Substitutions in a minibinder against a Sphingomonas thiamine-phosphate pyrophosphorylase

The starting design was a helical minibinder of 79 residues, resting its third and fourth helices on a putative thiamine-phosphate pyrophosphorylase from Sphingomonas.

Target sequence: MNRRHLALPRVWILTDERQGEALWNALARLPKSAGVIVRHYSLPLAERLDMARRIREQRRFVAFAGTEKEARQAGAQAIYGAGPRTGLPRLYPVHNHREIRAAERAGAALLLLSPVFPTRSHPGARTLGPHRVARLAASARAPIIALGGMTSVRFRRLERLGALGWAAIDAWIAFHT

Starting binder sequence: MLSKKTKELIEREARGFPPEFVEALEEAAKRLREAGSEEEFSRAADEIFEDLEELYGEEGSEVVVKVIVEVDKELKEER

Predicted starting complex, target first:
């Protein structure tokens, strides 16, 4: 498919139940052009669907972590997760060359490449760093969205090295006691 | 032995840096070409990137990454 002008967001927030009510404050500050990946894996499906619908009602682009059927029930415009080709664009999480190849065979619209930098979510995990991101981006056919330890400052560097955009869980979340 | 493409990339992208940086990039490229496996290449690239970023900053490290990517591509094409 030759749709390089698709209106998929280049900046994404991934949701997580640990964000609690801070998520809603973060969404109020999120740029209108950014997308939201609704995960919240520990919640019942009905609550996850309701959350996605609430975010869609705010006129935001939503990707849903689930099956194509679930994403359509959520009113989502994309699917997040590994899986087969579908009628909706797929945001495909990847970590290395082999997974990128598999995602591309499955028709991934965006490759969420992680972890690029150290994160609180995965302490001690090995990270890719700029040169591995650049090498993977150079060989990938689908666009790279950098994830893991990302900020807008770090993205400016990776953009020059071949990343289309970035994603974060915590970048817009204020955690208060 | 560095390819013509790699030599031209270094000359173009290292413009404005000290001559020592050009020499460092050429040595880095030669070291990367000598890697006999993906693991050896990645280890060398890590060391080269860290060392030259420390010496030449973020702008220098961006040039280093371009050289790493070019040499990586060349080695893969030779297989």
């Amino acid at each position: 498919m030759n749709r390089r002008h698709l209106a998929l967001p280049r900046v994404w927030i991934l949701t997580d139940e640990r964000q609690g009510e801070a998520l809603w404050n973060a969404l109020a500050r999120l740029p209108k052009s950014a997308g939201v990946i609704v995960r919240h894996y520990s919640l019942p499906l009905a609550e996850r669907l309701d959350m996605a619908r609430r975010i869609r009602e705010q006129r935001r682009f939503v990707a849903f972590a689930g099956t194509e059927k679930e994403a359509r029930q959520a009113g989502a415009q994309a699917i997040y997760g590994a899986g087969p080709r579908t009628g909706l664009p797929r945001l495909y999480p990847v970590h290395n060359h082999r997974e990128i190849r598999a995602a591309e065979r499955a028709g991934a619209a965006l490759l969420l490449l992680s972890p690029v930098f150290p994160t609180r979510s995965h302490p001690g995990a090995r990270t890719l760093g700029p040169h591995r991101v650049a090498r993977l981006a150079a060989s990938a056919r689908a666009p790279i969205i950098a994830l893991g330890g990302m900020t807008s400052v770090r993205f400016r560097r990776l953009e020059r090295l071949g990343a289309l955009g970035w994603a974060a869980i915590d970048a817009w979340i204020a955690f208060h006691t | 032995m560095l390819s013509k493409k790699t030599k031209e990339l270094i000359e173009r992208e290292a413009r404005g840096f000290p001559p020592e940086f050009v020499e460092a990039l050429e040595e880095a490229a030669k070291r990367l070409r000598e890697a006999g496996s993906e693991e050896e290449f990645s280890r060398a690239a890590d060391e080269i990137f860290e060392d030259l970023e420390e010496l030449y900053g973020e702008e220098g490290s961006e040039v280093v990454v371009k050289v790493i990517v070019e040499v990586d591509k060349e080695l893969k094409e030779e297989r």

The target offered a helical surface where Pro130, His131, Ala134 and Leu161 lay among Arg132, Arg135, Arg157 and Arg160. The binder met it with nonpolar side chains, including Phe41, Phe49, Val65, Ile68 and Val69, bordered by acidic ones. Every structure and outcome here was computed, and no binding was tested experimentally.

Each mutant was built on, and compared with, the best design so far, called the incumbent. Substitutions were always in the binder.

1. With glutamate 62 to glutamine and isoleucine 68 to lysine, the modelled interface deteriorated sharply. Glu62 had formed a salt bridge with the target's Arg160, and Ile68 had lain against His131 and Arg135. The mutant could not be placed reliably, so its contacts were unknown. Removing an acid and adding a base plausibly suited this positive surface poorly.

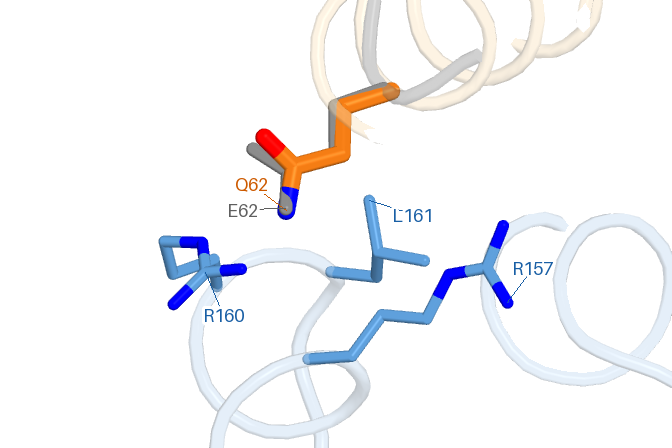
Glutamate 62 to glutamine, overlaid on the earlier pose near Arg157, Arg160 and Leu161, with the old side chain gray, the new one orange and target residues blue. The close-ups each come from a single predicted structure, whose polar contacts are dashed; only those that persist from model to model count as bonds in the text.

2. Phenylalanine 41 to histidine and glutamate 53 to phenylalanine also caused a large deterioration, leaving no dependable binding position. Phe41 had rested on the target's Arg135, while Glu53 had paired with Arg157. A more polar ring and a lost charge could each have contributed.

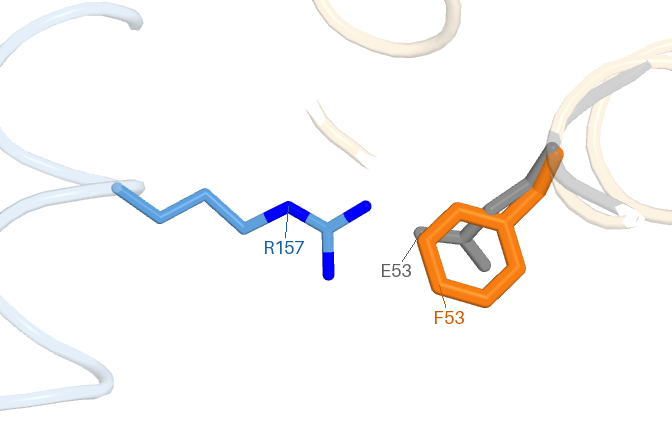
Glutamate 53 to phenylalanine, overlaid on the earlier pose beside the target's Arg157.

3. The modelled interface deteriorated under glutamate 20 to serine and glutamate 53 to lysine. Position 20, on the second helix, made no lasting target contact in either form. Lys53 put a positive charge where Glu53 had bridged to the target's Arg157, and the binder's Ser61 lost its hydrogen bond to that arginine. Repulsion was the likely cause.

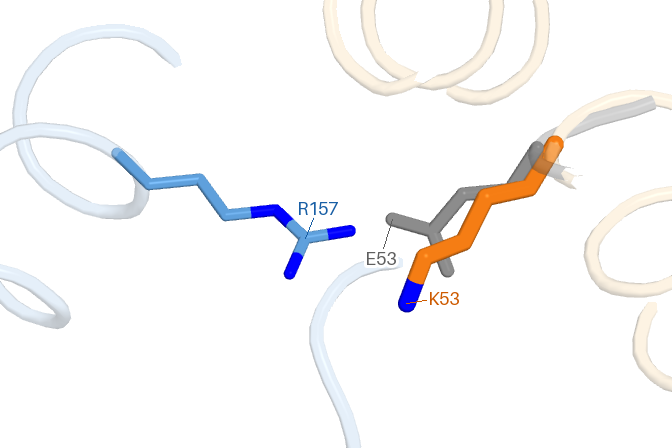
Glutamate 53 to lysine, shown with the target's Arg157.

4. Valine 65 to isoleucine, on its own, improved the modelled interface. The valine on the fourth helix had touched the target's His131 and Leu161; isoleucine kept these and also reached Pro130. Its extra methylene apparently filled this largely nonpolar patch better. The mutant became the incumbent.

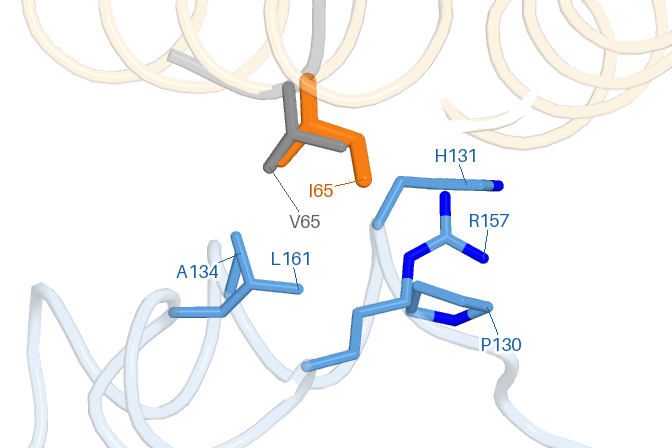
Valine 65 to isoleucine among the target's Pro130, His131, Ala134, Arg157 and Leu161.

5. Phenylalanine 41 to glutamate, with glutamate 58 to proline, made the modelled interface deteriorate severely. Glu41 traded ring packing for a salt bridge with the target's Arg135, but the binder's Glu38 lost its own bridge there. Pro58 only grazed Arg157, against which Glu58 had packed. The new charge pair may merely have displaced an old one while packing was sacrificed.

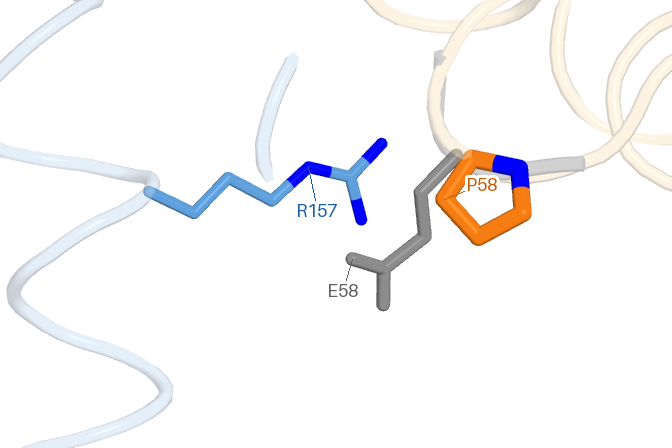
Glutamate 58 to proline, shown with the target's Arg157.

6. Serine 42 to aspartate and phenylalanine 49 to tyrosine, both on the third helix, together improved the modelled interface. Where Ser42 had hydrogen-bonded to the target's Arg135, Asp42 formed salt bridges with Arg132 and Arg135, although the binder's Glu38 lost its bridge. Tyr49 retained the ring contact with Pro130 and His131 and added a hydrogen bond to Arg157. Either could have supplied the gain, and both entered the incumbent.

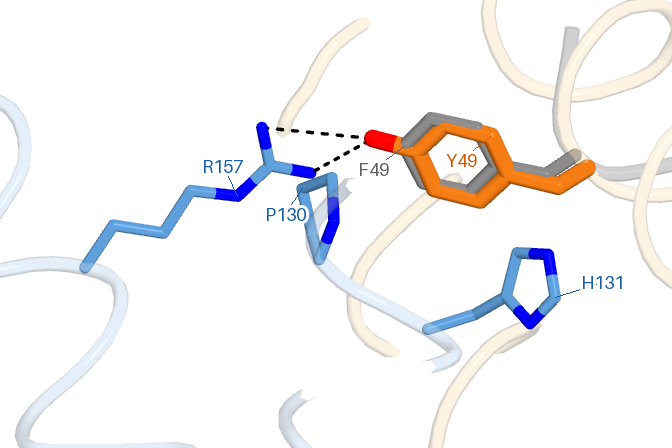
Phenylalanine 49 to tyrosine near the target's Pro130, His131 and Arg157.

7. After aspartate 42 to glutamate and aspartate 72 to lysine, the modelled interface deteriorated greatly, and the binder's placement became uncertain. Both aspartates had paired with the target's Arg135, and Asp42 also with Arg132. Lysine probably repelled Arg135, though the longer acid at 42 may have shared the blame.

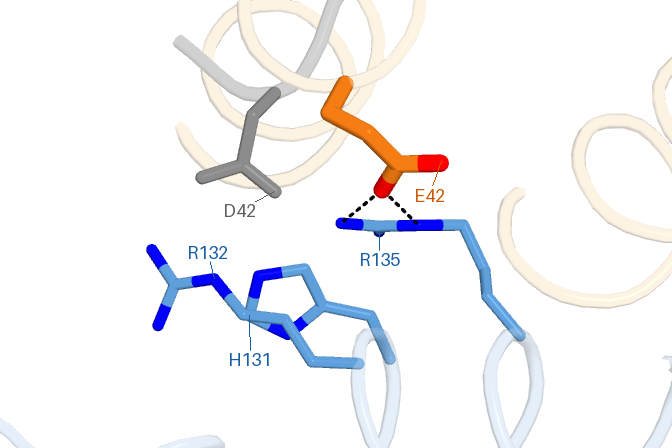
Aspartate 42 to glutamate beside the target's His131, Arg132 and Arg135.

8. Aspartate 46 to asparagine and glutamate 58 to tyrosine left the modelled interface essentially unchanged. Asn46 kept the hydrogen bond to the target's His131 and packed against it and Arg132, without the former salt bridge. Tyr58 lost its charge pairing with Arg157 but still lay against it, and hydrogen-bonded to Arg160. Packing and hydrogen bonds may have compensated for charge, as may the restored bridge from the binder's Glu38 to Arg135. The incumbent stayed.

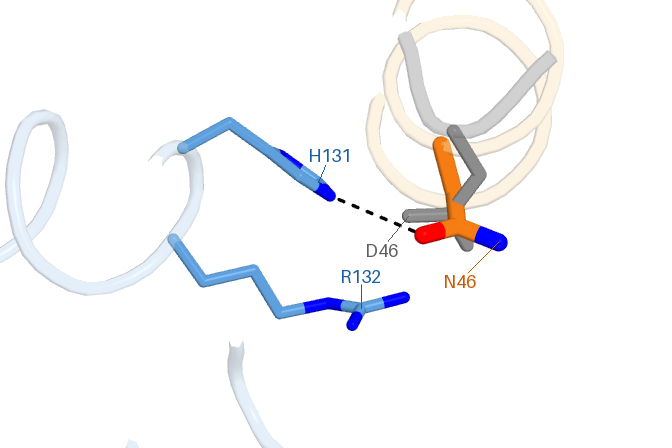
Aspartate 46 to asparagine, shown with the target's His131 and Arg132.

9. The modelled interface improved with tyrosine 49 to histidine and aspartate 72 to glutamate. His49 still sat on the target's Pro130 and His131, giving up the tyrosine's hydrogen bond to Arg157. Glu72 kept the salt bridge to Arg135 and now packed against it too, while the binder's Ile68 slipped off His131. The longer acid perhaps fitted better, but its effect was not isolated. Both substitutions were carried forward.

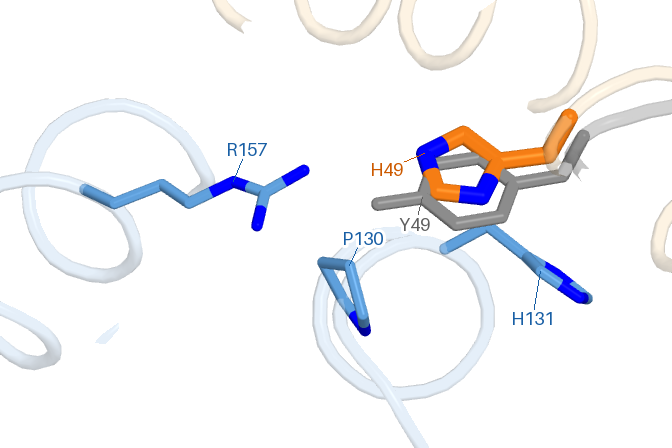
Tyrosine 49 to histidine near the target's Pro130, His131 and Arg157.

10. Glutamate 58 to lysine and lysine 76 to aspartate brought a steep deterioration, with no trustworthy pose. In the incumbent, Glu58 had bridged to the target's Arg157 and Arg160, whereas Lys76 had made no persistent contact. A positive charge facing those arginines was therefore the stronger suspect.

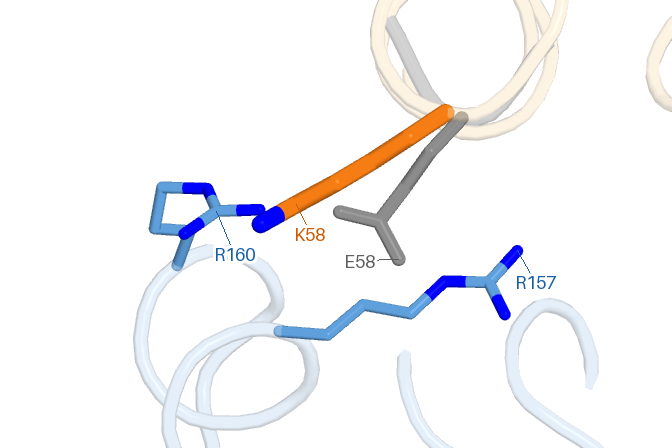
Glutamate 58 to lysine, overlaid on the earlier pose with the target's Arg157 and Arg160.

11. When isoleucine 65 to phenylalanine was combined with valine 69 to glutamine, the modelled interface deteriorated badly and no clear docking emerged. Ile65 had fitted against the target's Pro130, His131 and Leu161, and Val69 against Ala134 and Arg135. The ring may have been too bulky, or the amide too long and polar.

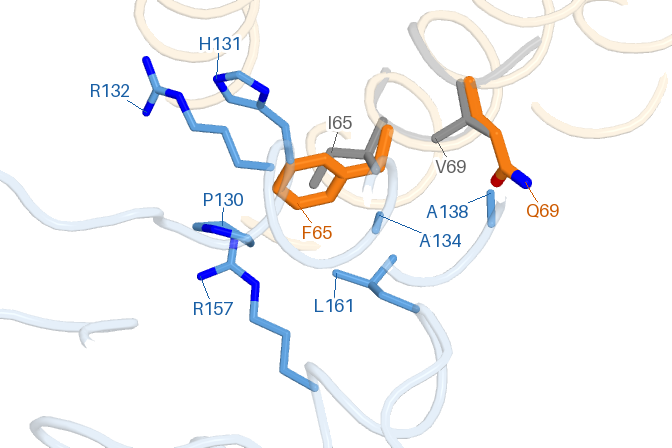
Isoleucine 65 to phenylalanine and valine 69 to glutamine, overlaid on the earlier pose near the target's Pro130, His131, Ala134 and Leu161.

12. Aspartate 42 to glutamate and glutamate 72 to aspartate produced a large deterioration despite conserving charge. Glu42 still bridged to the target's Arg132 and Arg135, and Asp72 to Arg135. The binder's His49 lost contact with His131 and Lys76 came near the like-charged Arg135, but Glu38 and Ile68 regained contacts. These shifts did not explain the size of the loss; side-chain length may have mattered.

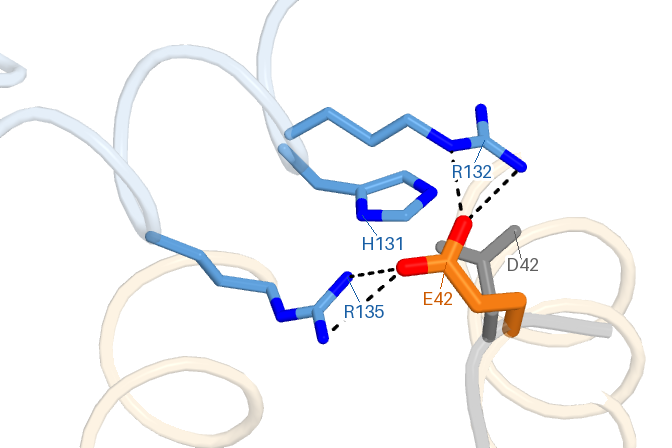
Aspartate 42 to glutamate, shown with the target's His131, Arg132 and Arg135.

13. With alanine 45 to glycine and glutamate 72 to aspartate, the modelled interface deteriorated. Position 45 touched the target only lightly in either form, and Asp72 kept its contacts with Arg135. However, the binder's His49 left His131, and Ile68 shifted from Arg135 to His131. Glycine may have loosened the third helix, or the shorter acid may have altered the seating.

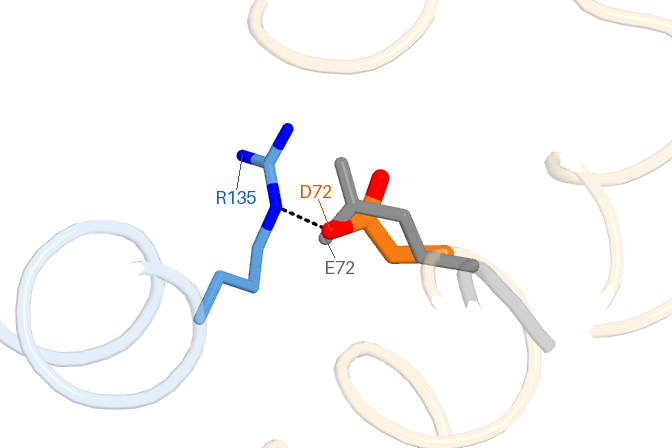
Glutamate 72 to aspartate beside the target's Arg135.

14. Isoleucine 68 to alanine was enough by itself to make the modelled interface deteriorate sharply. Ile68 had packed along the target's Arg135, and alanine kept no steady hold on the target. New packing by the binder's Asp42 on Arg132 did not compensate. The arginine's hydrocarbon stem evidently benefited from a sizeable nonpolar neighbour.

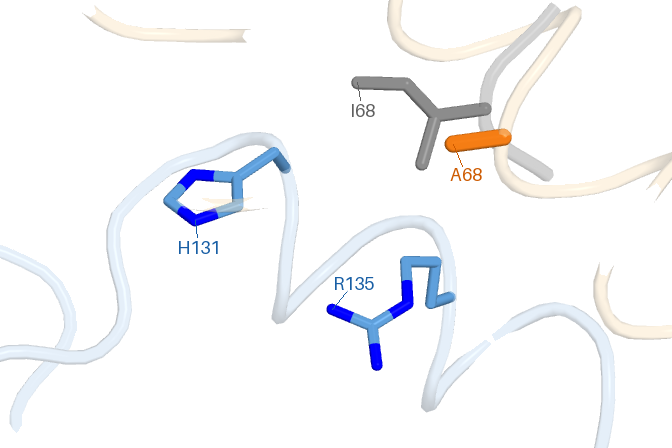
Isoleucine 68 to alanine near the target's His131 and Arg135.

15. Serine 61 to glycine made no appreciable difference to the modelled interface, and the incumbent was retained. The hydrogen bond to the target's Arg157 gave way to a marginal contact. That bond seemed dispensable, perhaps because the binder's Glu53 and Glu58 already engaged the arginine.

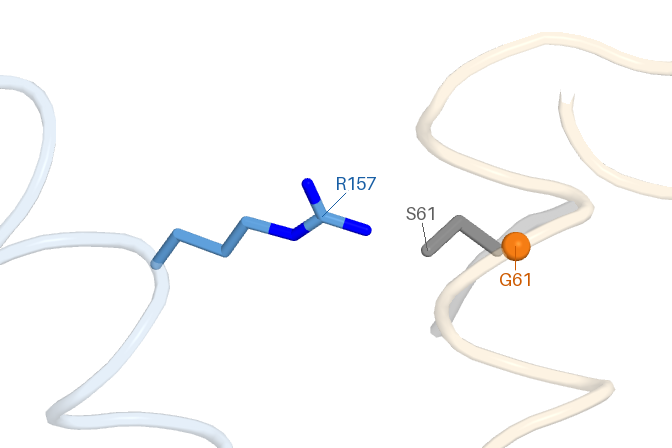
Serine 61 to glycine, shown with the target's Arg157.

16. A large deterioration followed glutamate 62 to alanine and glutamate 72 to glycine. Ala62 lost the salt bridge to the target's Arg160, and Gly72 scarcely reached Arg135. Renewed contacts from the binder's Glu38 and Ile68 did not offset this. Removing acids from both ends of the fourth helix's contact face probably cost too much attraction.

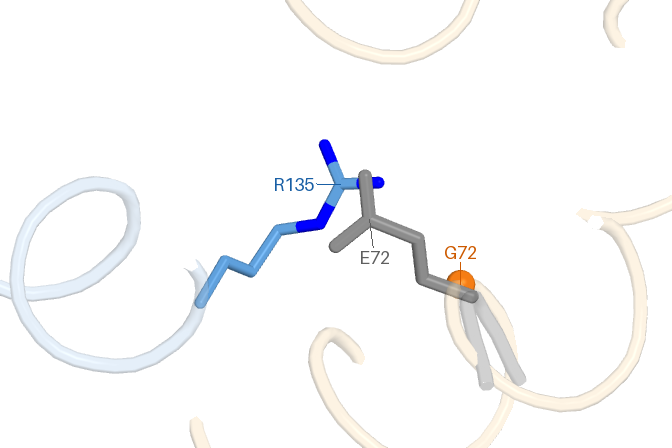
Glutamate 72 to glycine beside the target's Arg135.

17. Under glutamate 62 to glutamine and valine 69 to methionine, the modelled interface deteriorated heavily. Gln62 only brushed the target's Arg157 and Arg160, forfeiting the salt bridge. Met69 still contacted Ala134 and Arg135, but the binder's Asp42 lost its bridge to Arg132 and Ile68 moved from Arg135 to His131. Lost charge, crowding by methionine or both could have been responsible.

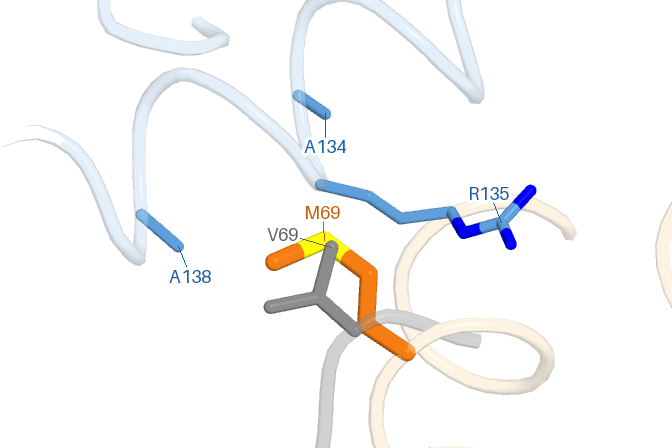
Valine 69 to methionine among the target's Ala134, Arg135 and Ala138.

The best design overall was mutant 9, carrying Asp42, His49, Ile65 and Glu72. Its modelled interface was confidently placed and greatly improved over the start.

Final binder sequence: MLSKKTKELIEREARGFPPEFVEALEEAAKRLREAGSEEEFDRAADEIHEDLEELYGEEGSEVVIKVIVEVEKELKEER

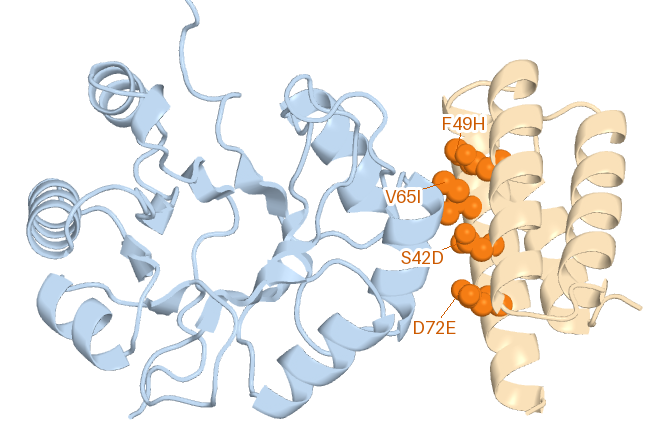
The final complex, with the target pale blue, the binder pale orange and side chains that differ from the start as orange spheres.

The predictions favored a closely fitted nonpolar centre ringed by acids. The firmest evidence, from single substitutions, supported isoleucine at binder position 65, against the target's Pro130, His131 and Leu161, and at 68, against Arg135. Paired substitutions suggested keeping Phe41 on Arg135, a compact Val69 by Ala134, and a ring at 49 over Pro130 and His131.

Around that centre, the models favored aspartate at 42 for the target's Arg132 and Arg135, and glutamate at 53 for Arg157, at 62 for Arg160 and at 72 for Arg135. Ser61 was expendable, and positions 46 and 58 tolerated asparagine and tyrosine together. The predictions argued against lysine facing the arginines, an aromatic ring at 65 or a small residue at 68, and against assuming that aspartate and glutamate were interchangeable.